Scientist: This site on an LptE family protein mixes greasy aromatic side chains with charged and polar ones, spread over helices, strands and loops. How does a nanobody cover the former without leaving the latter short of partners?

The target sequence is: MKKFLYIPLILILSSCGFYTFSGASINADIKNIKIGYFINEAENFKANLDRDITQKLTDFIIEQTDLSVNSNNYEIEINGKIISYDISPISISSNDFANQNRLSISVNVDFKNYINEKENYNQNFTRYVDYKSDQNLEEIESELTDQILEEICVDIFNKTFVNW

The starting nanobody is: EVQLVESGGGLVQPGGSLRLSCAASGSDERFQIFAWYRQAPGKGRELVAGILQDGNTHYADSVKGRFTISRDNAKNTLYLQMNSLRPEDTAVYYCAFQDFSFGRKGGTVYWGQGTLVTVSS

Predicted structure:
């Protein structure tokens, strides 16, 4: 019963056009975005990371905004590079763990807003996942990298488009 | 299910201070945007302060320098420290969390039940 009482309140707020963070942050003069293909500069290398992050970011932006992707006419531009793909053992001092590994991916993103240069940034984004060392990485790597890249894309989106 | 519970509201005199808390339960790793909103009687809900997962903050002009938003990831709790309170700060204060997920347009916004702050002599 209490859950149903909140639904009408939320609908009333929605009808006032009260979509505060992402929808309100995109300047009406910004209609097109250029998304550069991510350059893979990591020493350790998983095939297709560059394609995968480029596609995931593009798909996410198209899904979450009304922007059009246009390399020839744009008000804002994202260029990125994969700067590390690292698998490291994690030191374990607890009886609760066997050894674990950490898969970490870092990217650098250069964002330009040609309408409002105050919003320009260059920033690194890093996410990781821990997995047991006795797991076969070849069997789980695609799932782990998929998760990490999604988290990175959400971080990039929030940094880029959440302008209060 | 995500649930947000605000606390810390009450009656305070002008110039006083209050600290609001918002405890979140459920999947916390989905949330990237954290905010406090307020709604005065007969008015619409307005943004008071926001904080991103990377710690970047934003404040409404009416509260800059008086209010501080913060979060404690270990406790999964959002805070609003309100200093130098004025009668015009009287409102119901709501915490809000937003996540964006692949396969769903518009992101999901979760709201708390609200906590009343009254600033009156």
């Amino acid at each position: 019963m209490k859950k149903f009482l909140y639904i009408p309140l939320i609908l009333i707020l929605s009808s006032c056009g009260f979509y505060t963070f992402s929808g309100a942050s995109i300047n009406a003069d910004i209609k097109n975005i250029k998304i550069g293909y991510f350059i893979n500069e990591a020493e350790n290398f998983k095939a297709n990371l560059d394609r995968d992050i480029t596609q995931k970011l593009t798909d996410f932006i198209i899904e979450q905004t009304d922007l059009s992707v246009n390399s020839n006419n744009y008000e804002i531009e994202i260029n990125g590079k994969i700067i590390s793909y690292d698998i490291s053992p994690i030191s374990i001092s607890s009886n609760d763990f066997a050894n674990q590994n950490r898969l970490s991916i870092s990217v650098n993103v250069d964002f330009k807003n040609y309408i409002n240069e105050k919003e320009n940034y260059n920033q690194n984004f890093t996410r990781y996942v821990d997995y047991k060392s006795d797991q076969n990485l070849e069997e789980i790597e695609s799932e782990l990298t998929d998760q990490i890249l999604e988290e990175i894309c959400v971080d990039i989106f929030n940094k880029t488009f959440v302008n209060w | 299910e995500v649930q947000l519970v605000e606390s810390g509201g009450g009656l305070v005199q002008p110039g006083g201070s209050l600290r609001l808390s918002c405890a979140a339960s459920g999947s916390d790793e989905r949330f990237q945007i954290f905010a406090w909103y307020r709604q005065a009687p007969g008015k619409g809900r307005e943004l008071v302060a926001g904080i991103l997962q990377d710690g970047n903050t934003h404040y409404a002009d009416s509260v800059k320098g008086r209010f501080t938003i913060s979060r404690d990831n270990a406790k999964n709790t959002l805070y609003l420290q309100m200093n130098s309170l004025r009668p015009e700060d009287t409102a119901v204060y709501y915490c809000a969390f937003q996540d964006f997920s692949f396969g769903r347009k518009g992101g999901t916004v979760y709201w708390g039940q609200g906590t009343l702050v009254t600033v009156s002599s």

Colleague: Every structure and binding change here is a computational prediction, not an observation. Numbering runs sequentially along each chain, with no antibody scheme. At the start, the binder's I33, A35 and Y37 gather around the target's F21, while its L47, L52 and H58 meet the target's W164. CDR3 lies across a helical surface, with F100 and F102 against the target's F60 and backbone hydrogen bonds to the target's E63 and Q64.

Scientist: Each trial edits the best design so far, the parent sequence. What does F100Y+V109A do in CDR3?

Colleague: It gives a poorer predicted binder. In the parent sequence, F100 rests against the target's S22, F60, Q64 and F157, and V109 only grazes the target's Y19. The edits add a hydroxyl to one side chain and shorten the other, but the variant cannot be placed reliably, so its contacts offer no explanation. Neither edit can be blamed individually, and neither is kept.

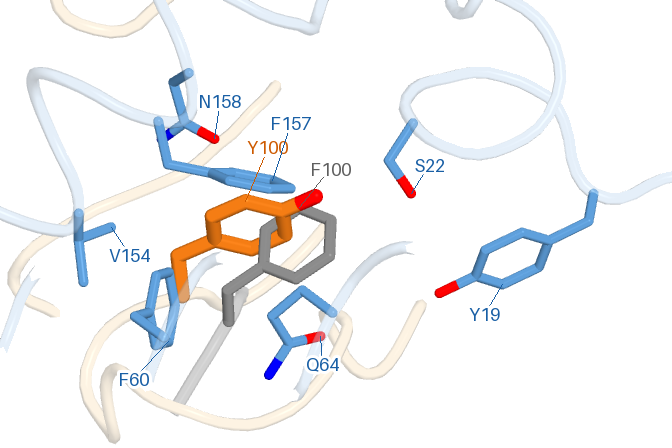
F100Y, with the variant laid onto the earlier pose, shows the old side chain in gray, the new one in orange and target residues including F60, Q64 and F157 in blue. Only one of the repeated predictions is pictured each time, with dashes for its possible hydrogen bonds; the description keeps to bonds found in a majority of the models.

Scientist: What about Q98L+V109E, also in CDR3?

Colleague: That pair is predicted to boost binding. The binder's Q98 lies against the target's F21, whereas L98 has no consistent target contact in this model. Position 109 goes from brushing the target's Y19 to resting on F21, perhaps through the hydrocarbon part of the glutamate. This trial cannot divide the credit, and both edits enter the parent sequence.

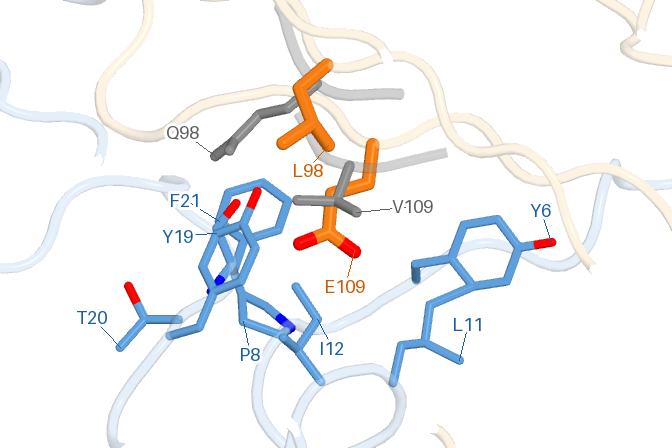
V109E and Q98L are shown with target residues including Y19, T20 and F21.

Scientist: How does N56F+F102L fare?

Colleague: It is predicted to bind far more weakly. N56, in CDR2, only skims the target's Q123 and K159, but the binder's F102 nestles among K56, F60, E150, C153 and V154 of the target. Leucine is smaller and lacks a flat ring, so it may fill that space poorly. That is an inference, since the variant has no dependable pose and the new bulk at binder position 56 could also matter. Both edits are dropped.

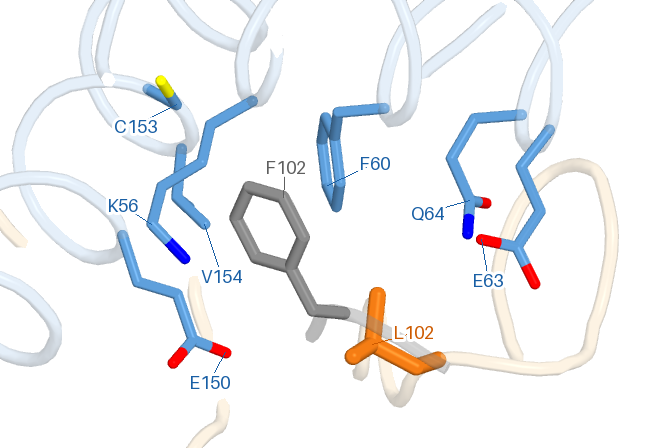
F102L is shown with target residues including K56, F60, E150, C153 and V154.

Scientist: And S101R on its own?

Colleague: It is predicted to be very harmful. In the parent sequence, S101 makes only glancing contact with the target's F60, E63 and Q64. Arginine might seem a natural partner for E63, but no trustworthy pose emerges to show such a pairing. Possibly a long side chain disturbs this part of CDR3. Serine stays.

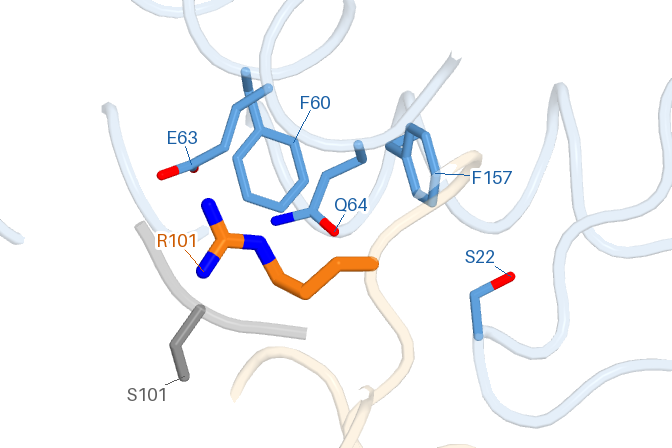
S101R, with the variant laid onto the earlier pose, is shown near the target's F60, E63 and Q64.

Scientist: What happens with K105N+Y110W?

Colleague: The variant underperforms in silico. The binder's K105 sits at the fringe of the target's E63 and Q64, and its Y110 has no lasting target contact. Losing a positive charge near E63 could cost something, as could enlarging the ring at 110. With the variant's placement uncertain, the contacts do not explain the result, and the parent sequence stands.

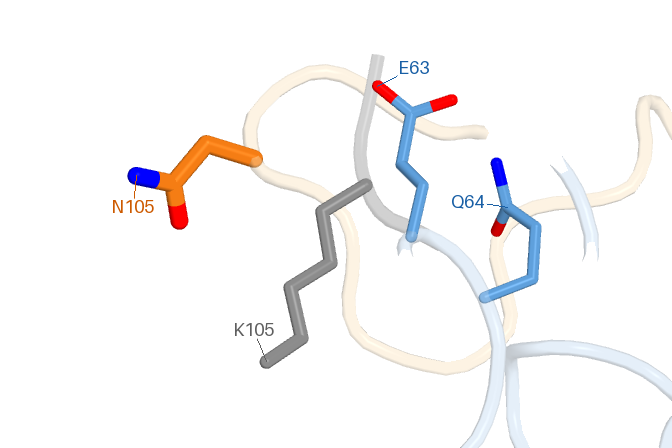
K105N, with the variant laid onto the earlier pose, is shown beside the target's E63 and Q64.

Scientist: What does G103A+G106R do to the loop?

Colleague: It is predicted to diminish binding sharply. The backbone of the binder's G103 hydrogen-bonds to the target's E63, and that of G106 to Q64. Glycine permits backbone angles and close approaches that other residues resist, so adding side chains may spoil the shape those bonds need. The variant yields no reliable pose, and either edit could be responsible. Both glycines remain.

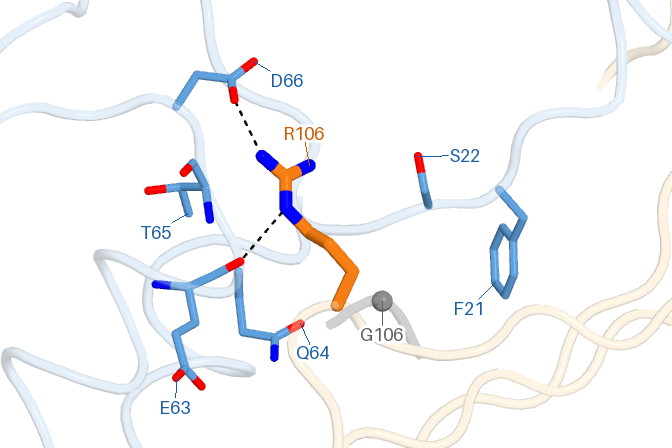
G106R is shown with target residues including E63, Q64, T65 and D66.

Scientist: Over in CDR2, what about Q53S?

Colleague: It is a better predicted binder. The binder's Q53 simply leans on the target's R127, whereas S53 hydrogen-bonds to both R127 and D155. A hydroxyl can donate and accept hydrogen bonds, and on a short side chain it seems well placed between these opposite charges. Q53S joins the parent sequence.

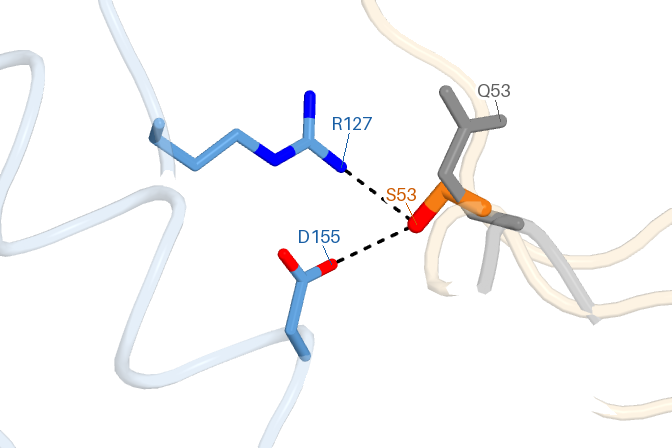
Q53S is shown with the target's R127 and D155.

Scientist: What does F100Y do alone?

Colleague: It is predicted to bind more weakly. In the current parent sequence, F100 contacts the target's A24, F60 and F157. Y100 keeps F60 and F157 and forms a hydrogen bond to the backbone of A24. The contacts therefore do not account for the loss, though a hydroxyl does have to shed water to enter an interface. The edit is not taken up here.

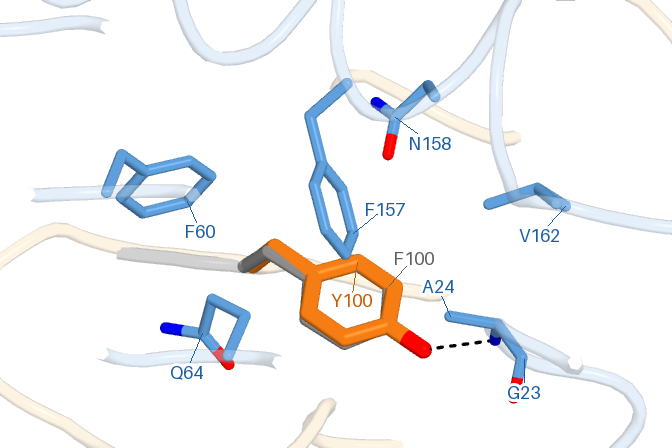
F100Y is shown with target residues including A24, F60 and F157.

Scientist: And D99V+F100Y?

Colleague: Together they are predicted to bind more tightly. Y100 again reaches the target's A24 backbone and lies against F60 and F157, while neither aspartate nor valine at binder position 99 holds a regular target contact. Since F100Y alone loses against the same parent sequence, D99V makes the difference, perhaps by removing a charge or settling the loop's shape. Whether D99V would help without the tyrosine is untested. Both edits are carried forward.

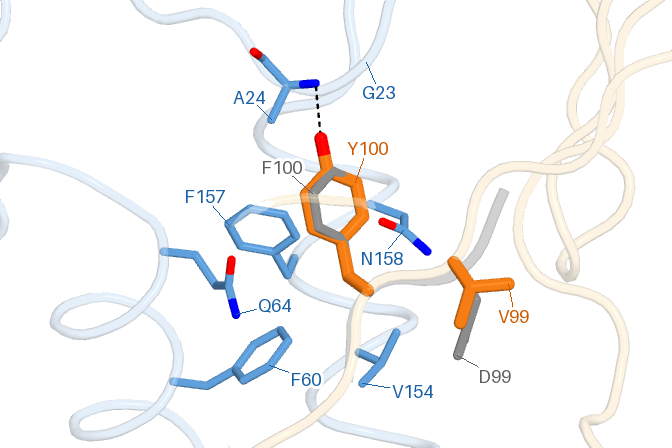
F100Y and D99V are shown with target residues including A24, F60 and F157.

Scientist: How does D54P work out in CDR2?

Colleague: It is predicted to be harmful. The binder's D54 hydrogen-bonds to the target's Q123, and proline trades that for nonpolar contact with F125. The neighboring S53 also loses its bond to the target's D155. Proline restricts the backbone, so it may shift the loop as well as remove a polar partner. D54 is retained.

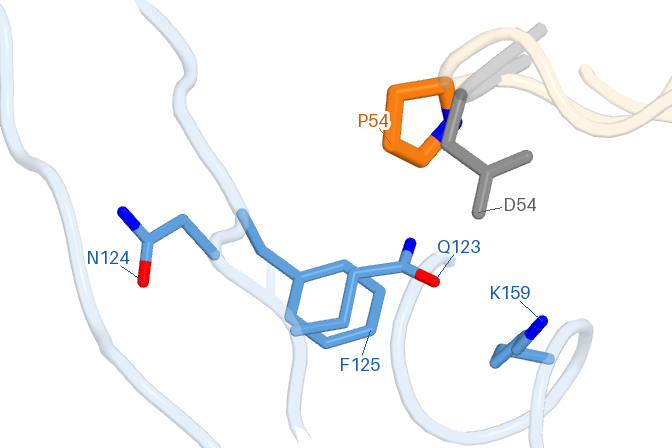
D54P is shown with target residues including Q123, F125 and K159.

Scientist: What about L98Q+S101Y?

Colleague: This is a poorer predicted binder. In the present parent sequence, L98 does touch the target's F21, and Q98 does too. The binder's S101 now makes a backbone hydrogen bond to the target's Q64, which Y101 gives up for faint contact with F60, E63 and Q64. The binder's Y100 gains contact with Q64. The lost bond may matter, but the edits are confounded, and neither is kept.

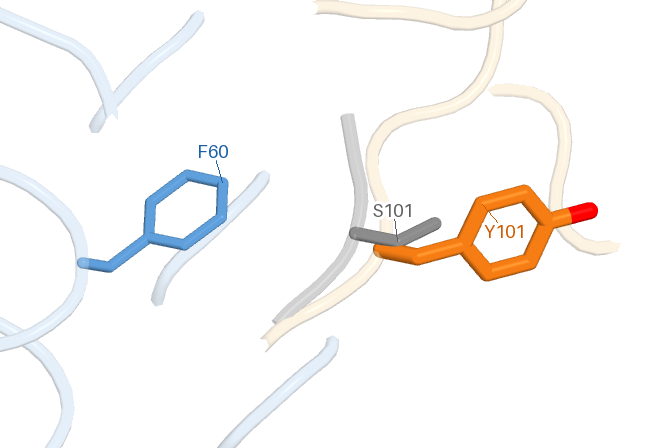
S101Y is shown beside the target's F60.

Scientist: And L98Q by itself?

Colleague: It underperforms in silico. Both side chains meet the target's F21, so the difference may lie in the kind of contact, with nonpolar leucine suiting a phenyl ring better than an amide does. This supports keeping L98. It also means the loss in the previous trial need not come from S101Y.

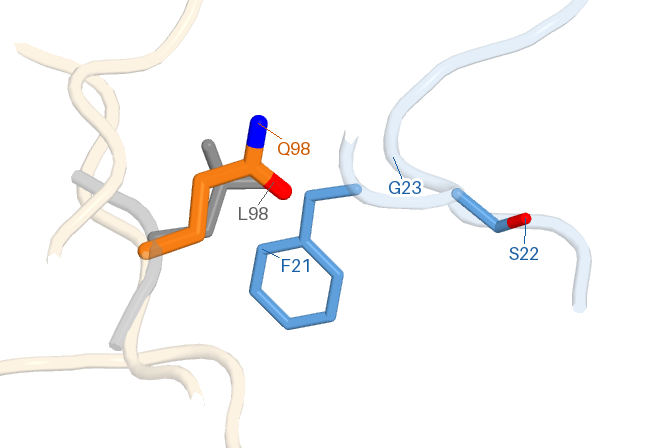
L98Q is shown with the target's F21, S22 and G23.

Scientist: What comes of D54H+E109F?

Colleague: The pair is predicted to diminish binding greatly. H54 preserves the hydrogen bond to the target's Q123 and adds contact with F125 and D155, and F109 lies against the target's F21 just as E109 does. The contacts do not explain so large a drop. Both edits replace an acid with a ring, so charge or bulk may be involved, but neither edit is isolated. The parent sequence is unchanged.

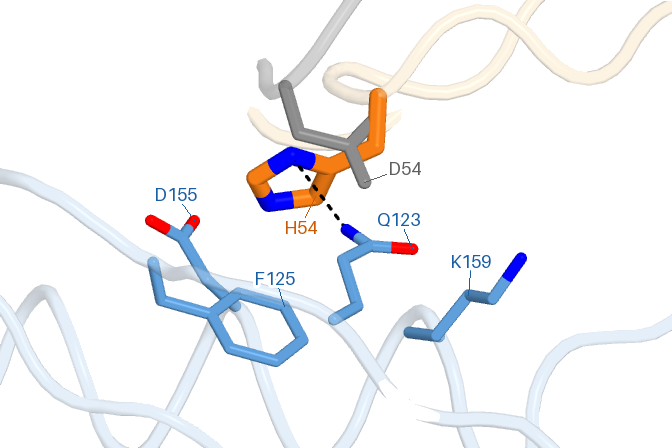
D54H is shown with the target's Q123, F125, D155 and K159.

Scientist: What does Q32Y do in CDR1?

Colleague: It makes a much poorer predicted binder. The binder's Q32 rests on the target's V154 and hydrogen-bonds to N158, and tyrosine keeps only the V154 contact. Elsewhere, the binder's I33 loses the target's V162, S53 loses its bond to D155, and D54 comes close to that same negatively charged D155. There are compensations: L98 reaches the target's S22, Y100 reaches V154, and the binder's R30 moves away from the like charge of R127. Still, the ring seems to displace well-matched polar contacts, and Q32 stays.

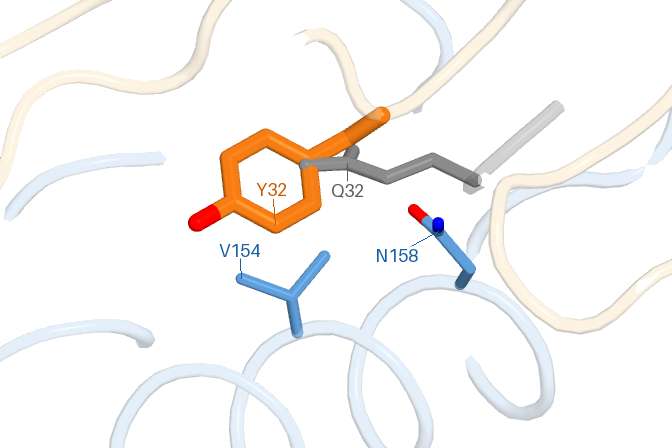
Q32Y is shown with the target's V154 and N158.

Scientist: And S53I?

Colleague: It is predicted to bind far more weakly. The binder's S53 hydrogen-bonds to the target's D155, whereas isoleucine cannot, and it makes only marginal contact with R127. As serine also beats glutamine here, this spot appears to favor a small polar side chain. The edit is discarded.

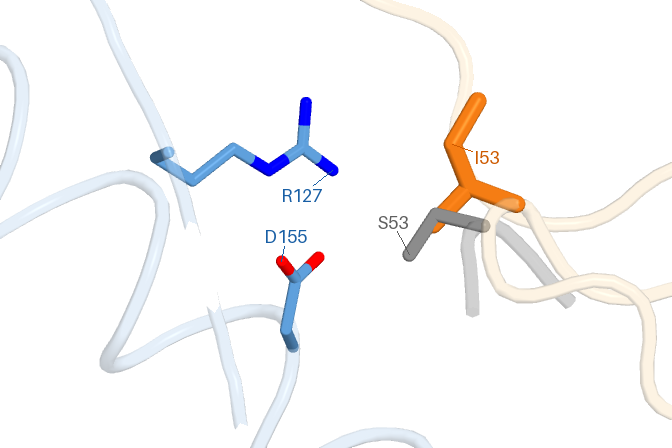
S53I is shown with the target's R127 and D155.

Scientist: Which design comes out best overall?

Colleague: The one carrying Q53S+Q98L+D99V+F100Y+V109E. It is a far better predicted binder than the start, with a confidently modelled interface.

Its sequence is: EVQLVESGGGLVQPGGSLRLSCAASGSDERFQIFAWYRQAPGKGRELVAGILSDGNTHYADSVKGRFTISRDNAKNTLYLQMNSLRPEDTAVYYCAFLVYSFGRKGGTEYWGQGTLVTVSS

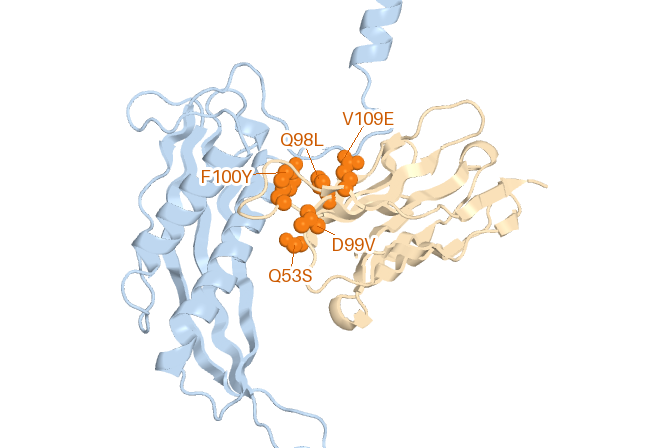
The whole final complex shows the target in pale blue, the binder in pale orange and the side chains that differ from the start as orange spheres.

Scientist: So what does this target want from a binder?

Colleague: The predictions favor largely nonpolar cover for its exposed rings. The binder's I33, A35, Y37, A96, L98 and E109 surround the target's F21, with leucine preferred to glutamine at 98, while I33, L47, L52 and H58 cover W164. Against the target's F60, the best design uses aromatic rings at 100 and 102, with tyrosine at 100 favored only alongside V99. It keeps S101, G103 and G106, whose backbones join that of R104 in bonding to the target's E63 and Q64.

The polar part of the site favors matched partners: the binder's Q32 for the target's N158, a small hydroxyl at 53 for D155, and D54 for Q123. The binder's R30 also forms a salt bridge with the target's E151, though no trial tests it.

The predictions argue against a bulky ring at 32, isoleucine at 53, proline at 54 and arginine at 101. Less certainly, because those edits come in pairs, they discourage shrinking F102, replacing the CDR3 glycines at 103 and 106, or swapping the acids at 54 and 109 for rings.